Engineer: How does a small helical binder grip a surface that mixes greasy side chains with positively charged lysines and arginines? The target is large ribosomal subunit protein uL29 from Candidatus Moranbacteria.

Target sequence: MPLRKNNEEIIMKTKKLREKNIEELKKLLTEKEENIRKFRFDLAAKQVKGVRQIRMDKKDVARMLTLINEKDKQV

Starting binder: PPTIEEREDMAVSEIIKGLQRYMPDAVLDVMIDLGEVMQLMETKENAREAVKVAKKIRRALRKMPYLRHLVPHIEKLIELIKERYGL

The two are predicted to dock like this:
Amino acid sequence: MPLRKNNEEIIMKTKKLREKNIEELKKLLTEKEENIRKFRFDLAAKQVKGVRQIRMDKKDVARMLTLINEKDKQV
Amino acid sequence: PPTIEEREDMAVSEIIKGLQRYMPDAVLDVMIDLGEVMQLMETKENAREAVKVAKKIRRALRKMPYLRHLVPHIEKLIELIKERYGL
Repeated sequence: MPLRKNNEEIIMKTKKLREKNIEELKKLLTEKEENIRKFRFDLAAKQVKGVRQIRMDKKDVARMLTLINEKDKQV
Repeated sequence: PPTIEEREDMAVSEIIKGLQRYMPDAVLDVMIDLGEVMQLMETKENAREAVKVAKKIRRALRKMPYLRHLVPHIEKLIELIKERYGL
């Protein structure tokens, strides 16, 4: 169980992102951006963890920004 | 004289310092790739892949005039990884 938990809270499926409203997307976007900022800080201290997860978080940020823009245009 | 590992650490430190001054999306890609190099270079099995990713970083740095001064540092890191593992 513990060996597989580190990916579940970080990975977001595109389908689930499309189901969220703009406010939910903005909150999740902020959380992912905080993860990325922590990685930058940890890298400066040469503490490198979760590189694969940070790559996924970066992709999720890009997806969420696209979806937010799409939803803004629909109003 | 400083060890290979100490010289690797110094090269990594210089790259990190250069990247911290500037935070565009392309710089984040380089930081992520550097994190990957740091993990891969810890074992002989992954050393060739570490060099491959470091060469990707070198190409990215060459394309960004404000970071081009870091190219000698990544080149030094590549050579040190090769020296460490006999590549």

Analyst: It has to cover the nonpolar patches while accommodating those charges. Every structure and outcome here comes from computation, not from an assay.

Engineer: Binder G35, in helix 2, only grazes target L43, V48 and V51. What happens to binding with G35→M?

Analyst: It likely drops sharply, and no reliable pose emerges. Methionine is probably too long for the space.

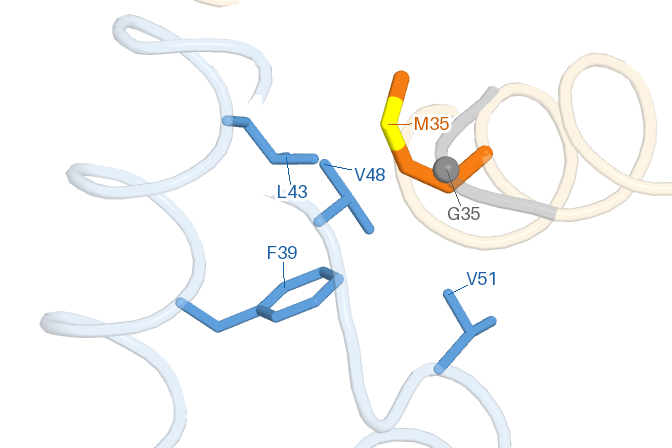
G35→M near target F39, L43, V48 and V51, with the old side chain gray, the new one orange and target residues blue. Each close-up shows one of several predicted models, with close polar atoms joined by dashes; the text counts only contacts that most of the models share.

Engineer: Helix 2's M38 rests against target K46 and V48. Up, down or flat after M38→Q?

Analyst: Down, by prediction, with the placement uncertain. A polar amide presumably suits valine and lysine's carbon stem poorly.

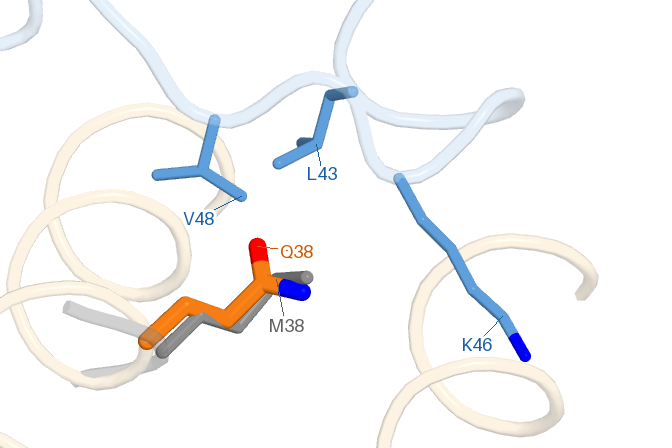
M38→Q near target L43, K46 and V48.

Engineer: In helix 2, L28 touches target I36, R40 and K58, and M31 touches target R40 and L43. Binder Q39 contacts target V48 and V51, hydrogen-bonding to the V48 backbone. Before I order L28→M + M31→I + Q39→D, does it hurt?

Analyst: Yes, predicted binding suffers badly. There is no trustworthy pose, and no single substitution can be blamed.

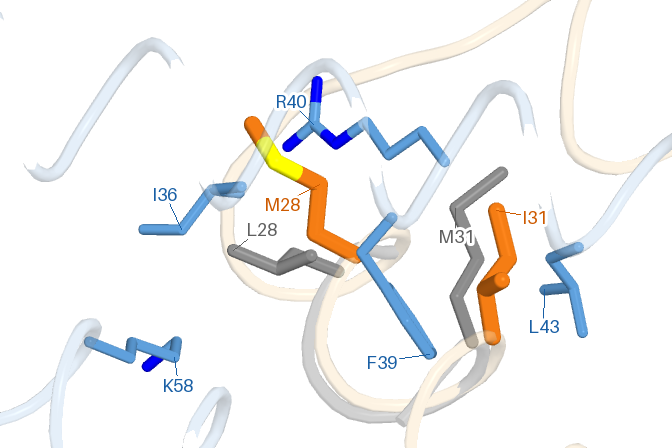
L28→M + M31→I overlaid on the earlier pose, near target I36, R40 and L43.

Engineer: P24, early in helix 2, brushes target R40. Tell me whether P24→Y affects binding.

Analyst: It seems to: modelled binding weakens, and the pose is unresolved. Proline may help start the helix, or tyrosine may be too bulky.

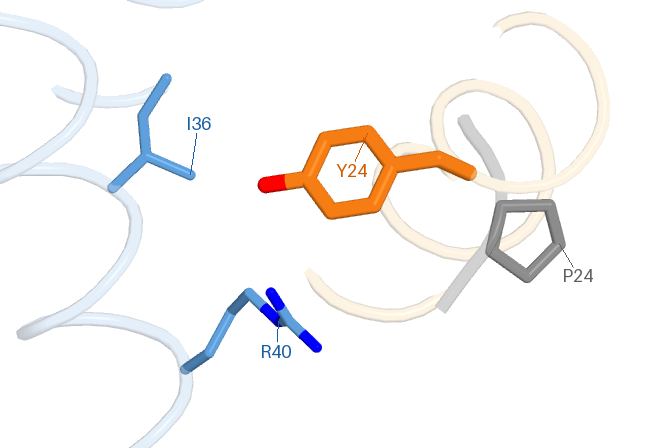
P24→Y near target I36 and R40.

Engineer: Is L28→I, at the leucine touching target I36, R40 and K58, harmful or helpful?

Analyst: Neither, the prediction suggests. Isoleucine keeps only K58, but binder I32 now reaches that lysine too, perhaps compensating.

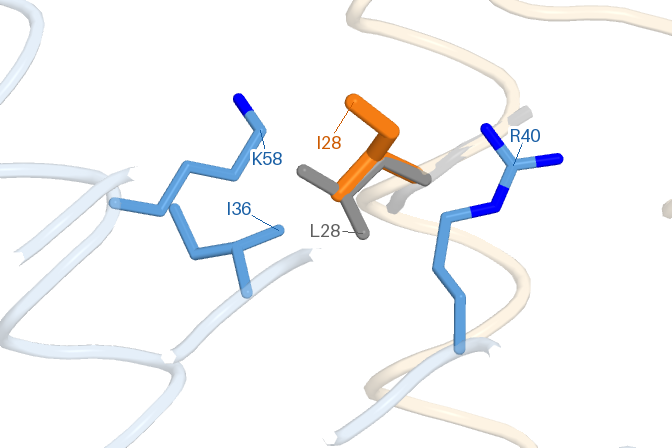
L28→I near target I36, R40 and K58.

Engineer: Take that leucine again, the glycine near target V48, and helix 2's I32, which lies against target I54 and R55. What happens with L28→Y + I32→V + G35→A?

Analyst: Binding likely stays put. All three new residues meet target F39, and binder Q20 gains hydrogen bonds to target R40. Gains and losses may cancel, and the working design is still the starting one.

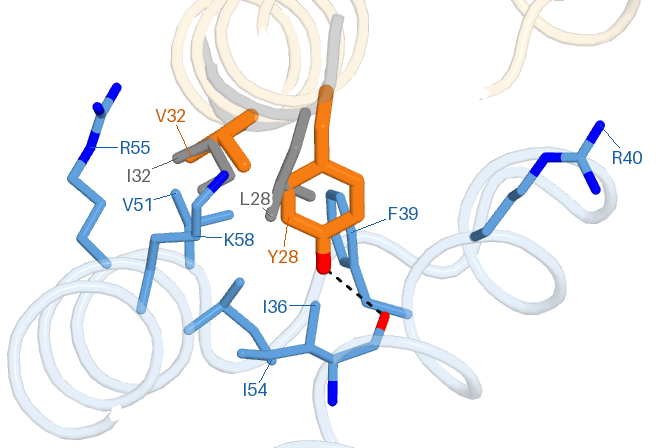
L28→Y + I32→V near target I36, F39, I54 and R55.

Engineer: Helix 1's D9 salt-bridges target K46, loop residue M23 touches target R40, and I32 covers target I54 and R55. Up, down or flat after D9→Q + M23→Y + I32→D?

Analyst: Far down in the prediction, with no dependable pose. Losing a salt bridge or putting charge against a greasy patch could each contribute.

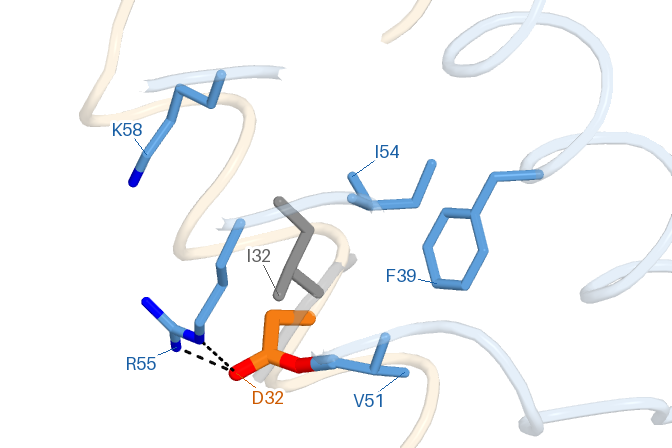
I32→D near target F39, I54 and R55.

Engineer: Back to the methionine on target K46 and V48. Before I order M38→R, does it hurt?

Analyst: Yes, expected binding falls steeply, and no convincing pose forms. Like glutamine, arginine removes a nonpolar tip, and it may also repel K46.

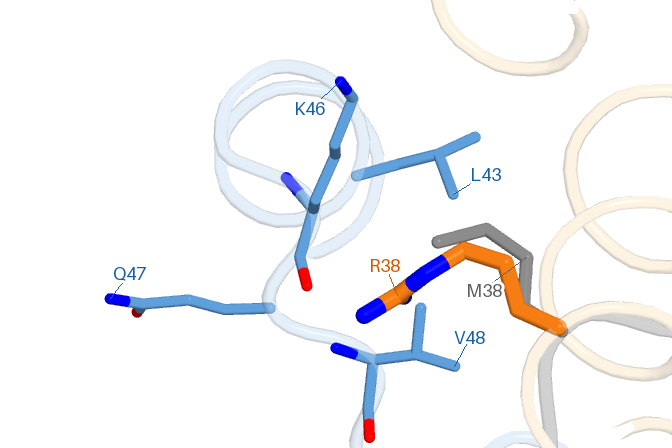
M38→R overlaid on the earlier pose, near target K46 and V48.

Engineer: Helix 2's D33 salt-bridges target R55. Tell me whether D33→N affects binding.

Analyst: Not in the model. Asparagine hydrogen-bonds to R55, and binder K56 no longer sits near that like charge. A neutral partner seems sufficient here.

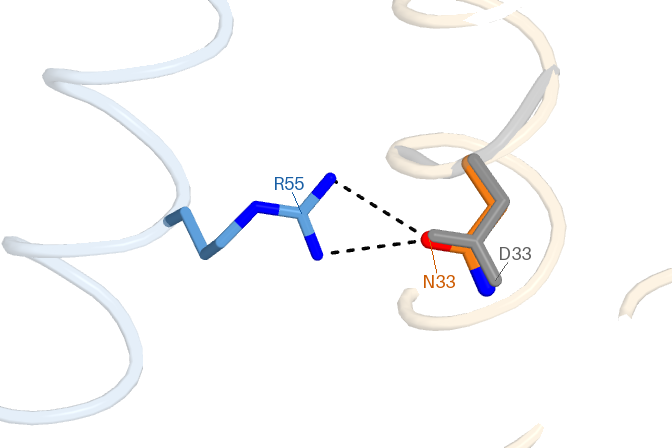
D33→N near target R55.

Engineer: In helix 2, D29 and E36 salt-bridge target K58 and R55 respectively, while M38 covers target K46 and V48. Is D29→M + E36→H + M38→L harmful or helpful?

Analyst: Very harmful, as computed, leaving no credible pose. Removing two acids that face a basic surface may matter, but the leucine could too.

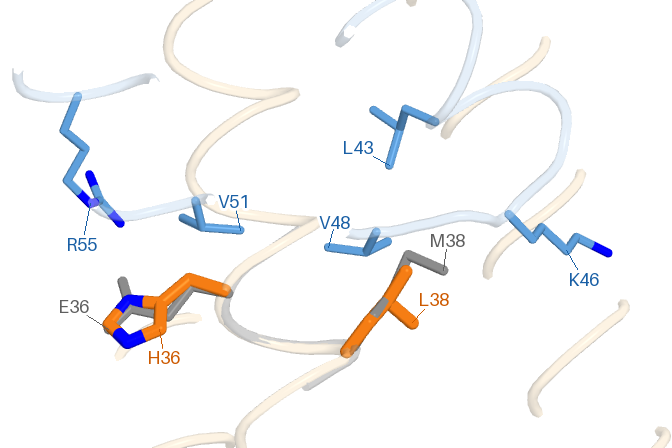
E36→H + M38→L overlaid on the earlier pose, near target K46, V48 and R55.

Engineer: What happens with D29→A alone, at the partner of target K58?

Analyst: Binding likely holds steady. Alanine hardly reaches K58, while binder I32 gains contact with it. That salt bridge appears dispensable.

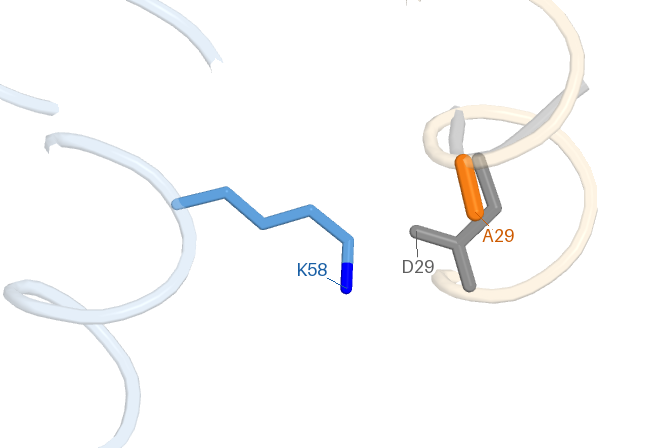
D29→A near target K58.

Engineer: Helix 1's V12 just skims target K46. Up, down or flat after V12→I?

Analyst: Up, by prediction, so this becomes the working design. Isoleucine still only skims K46. Elsewhere, binder Y22 gains a backbone hydrogen bond to target R40, I32 meets target F39, and L28 leaves R40. The extra carbon may subtly reseat the binder.

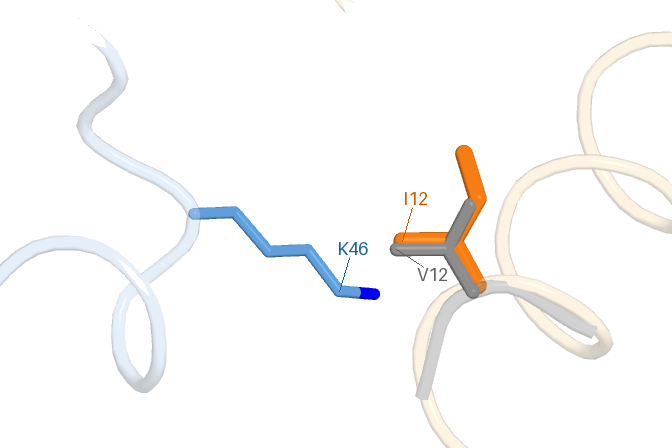
V12→I near target K46.

Engineer: D29 still pairs with target K58. Before I order D29→S, does it hurt?

Analyst: Yes, predicted binding suffers greatly, although serine hydrogen-bonds to K58. Alanine was tolerated before V12→I, so the lost charge alone is an unconvincing explanation.

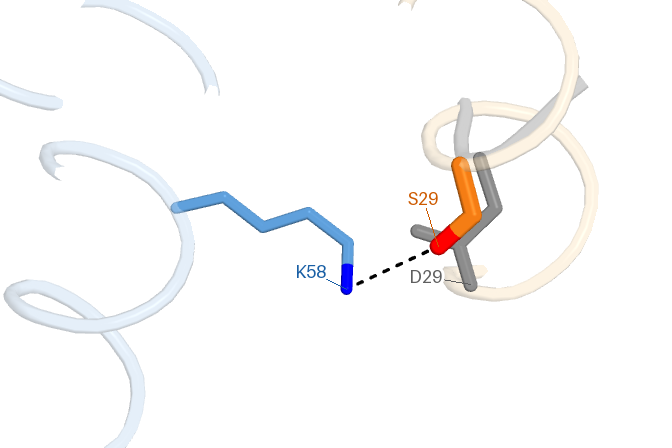
D29→S near target K58.

Engineer: D9 holds target K46 through packing, a salt bridge and a backbone hydrogen bond. Tell me whether D9→S affects binding.

Analyst: It seems to: modelled binding weakens. Serine hydrogen-bonds to K46, but the salt bridge and packing disappear, as does binder Y22's bond to target R40. This lysine probably prefers an acid.

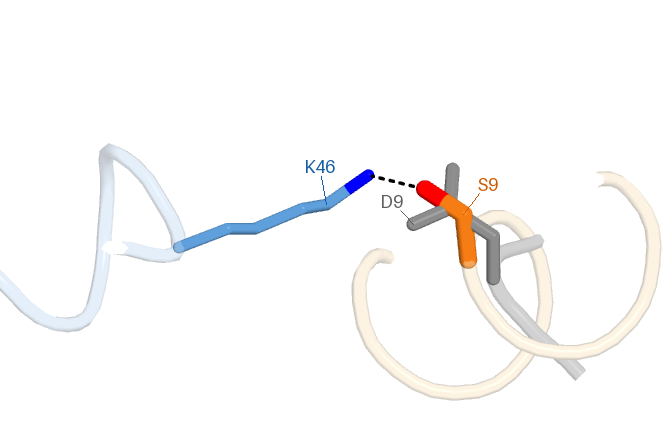
D9→S near target K46.

Engineer: I32 now lies against target F39, I54 and R55. Is I32→M harmful or helpful?

Analyst: Harmful, the prediction suggests. Methionine keeps those partners and binder L28 gains target F39, but Y22 loses its bond to target R40. A branched, less flexible side chain may fit better.

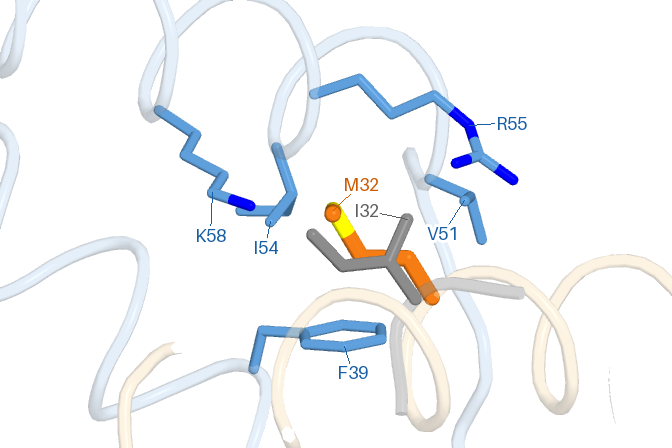
I32→M near target F39, I54 and R55.

Engineer: G35 still only grazes target L43, V48 and V51. What happens with G35→A alone?

Analyst: Binding likely goes up, and alanine joins the working design. It nestles against target F39 and V48, and binder L28 also reaches F39. A methyl seems to fill a gap too small for methionine.

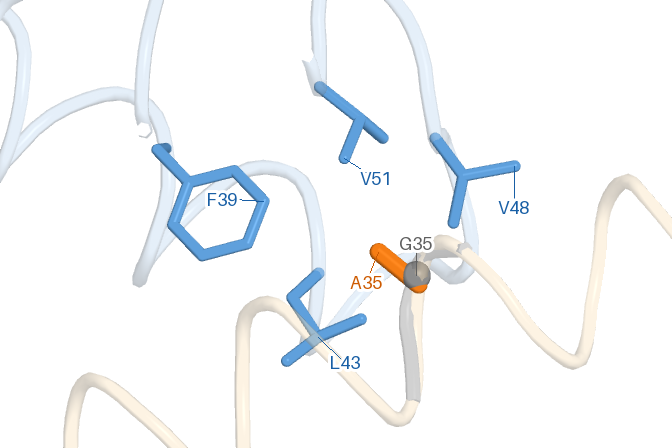
G35→A near target F39, L43, V48 and V51.

Engineer: With that alanine in place, D29 still salt-bridges target K58. Up, down or flat after D29→S?

Analyst: Far down again, as computed. Serine hydrogen-bonds to K58, binder I32 reaches that lysine, and M23 meets target R40. These contacts don't explain the drop.

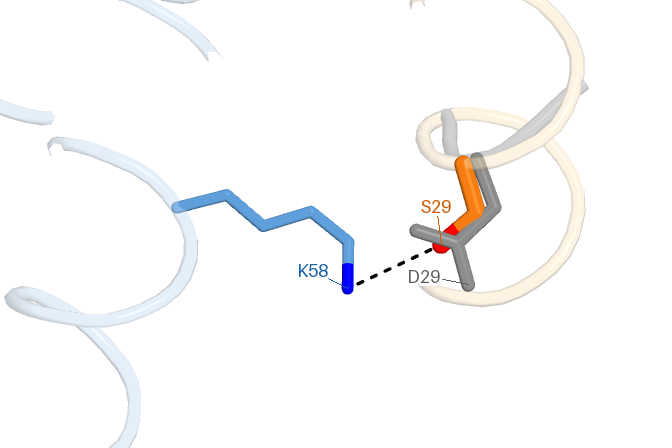
D29→S near target K58.

Engineer: D29 pairs with target K58, M31 touches target F39, R40 and L43, and A35 touches target F39 and V48. Before I order D29→S + M31→Q + A35→G, does it hurt?

Analyst: No, it is predicted to help, and all three carry forward. Serine hydrogen-bonds to K58, and glycine gives up alanine's packing. Glutamine hydrogen-bonds to R40 while still lying against R40 and L43. Binder I16 gains target K46, and P24 and L28 gain R40, though binder Q20's backbone bond to R40 and D25's salt bridge to K58 go. Glutamine may suit this partly polar spot, but no substitution can take sole credit. Since serine alone scored poorly and alanine beat glycine, context seems to matter.

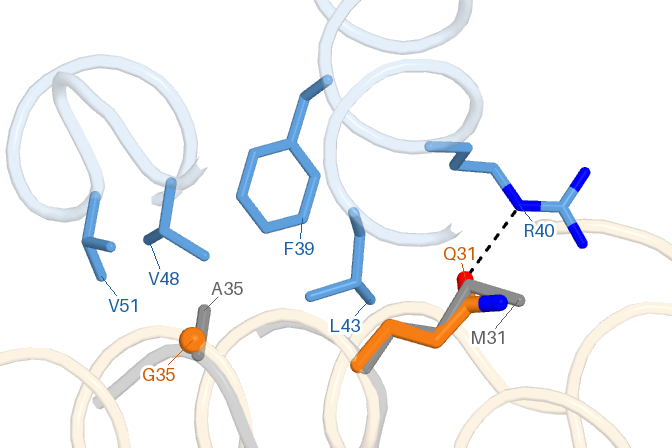
M31→Q + A35→G near target F39, R40, L43, V48 and V51.

Engineer: Which design comes out best overall?

Analyst: That one, which differs from the start by V12→I + D29→S + M31→Q. It has a confident pose and is predicted to bind far better.

Final binder: PPTIEEREDMAISEIIKGLQRYMPDAVLSVQIDLGEVMQLMETKENAREAVKVAKKIRRALRKMPYLRHLVPHIEKLIELIKERYGL

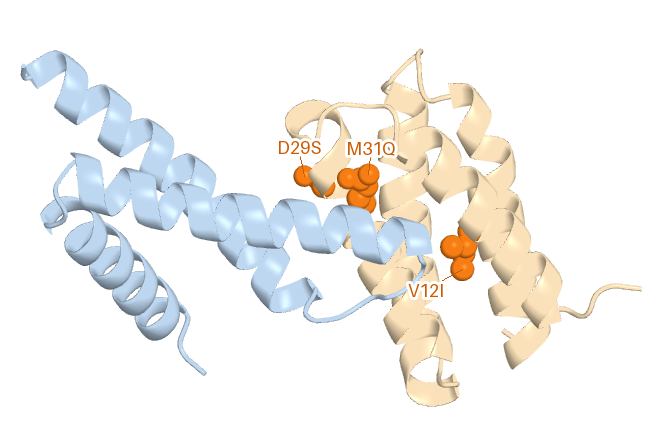
The final complex, with the target pale blue, the binder pale orange and side chains that differ from the start as orange spheres.

Engineer: So what does this target want from a binder?

Analyst: The predictions favor a nonpolar core edged with polar partners for the target's charges. On binder helix 1, they favor an acid at 9 facing target K46 and isoleucine at 12, while S13 bonds to K46 and I16 covers target L43 and A44.

On helix 2, they favor proline at 24, a hydrophobic residue at 28, isoleucine at 32 against target F39 and I54, and methionine at 38 over target K46 and V48. Position 35 should stay as small as glycine or alanine. Binder Q39 holds the target's V48 backbone, and binder D33 and E36 meet target R55, though asparagine also serves at 33. Serine at 29 is favored only alongside Q31 and G35.

The predictions argue against bulk at binder positions 24 and 35, a polar or positive side chain at 38, methionine at 32, and serine introduced alone at 9 or 29.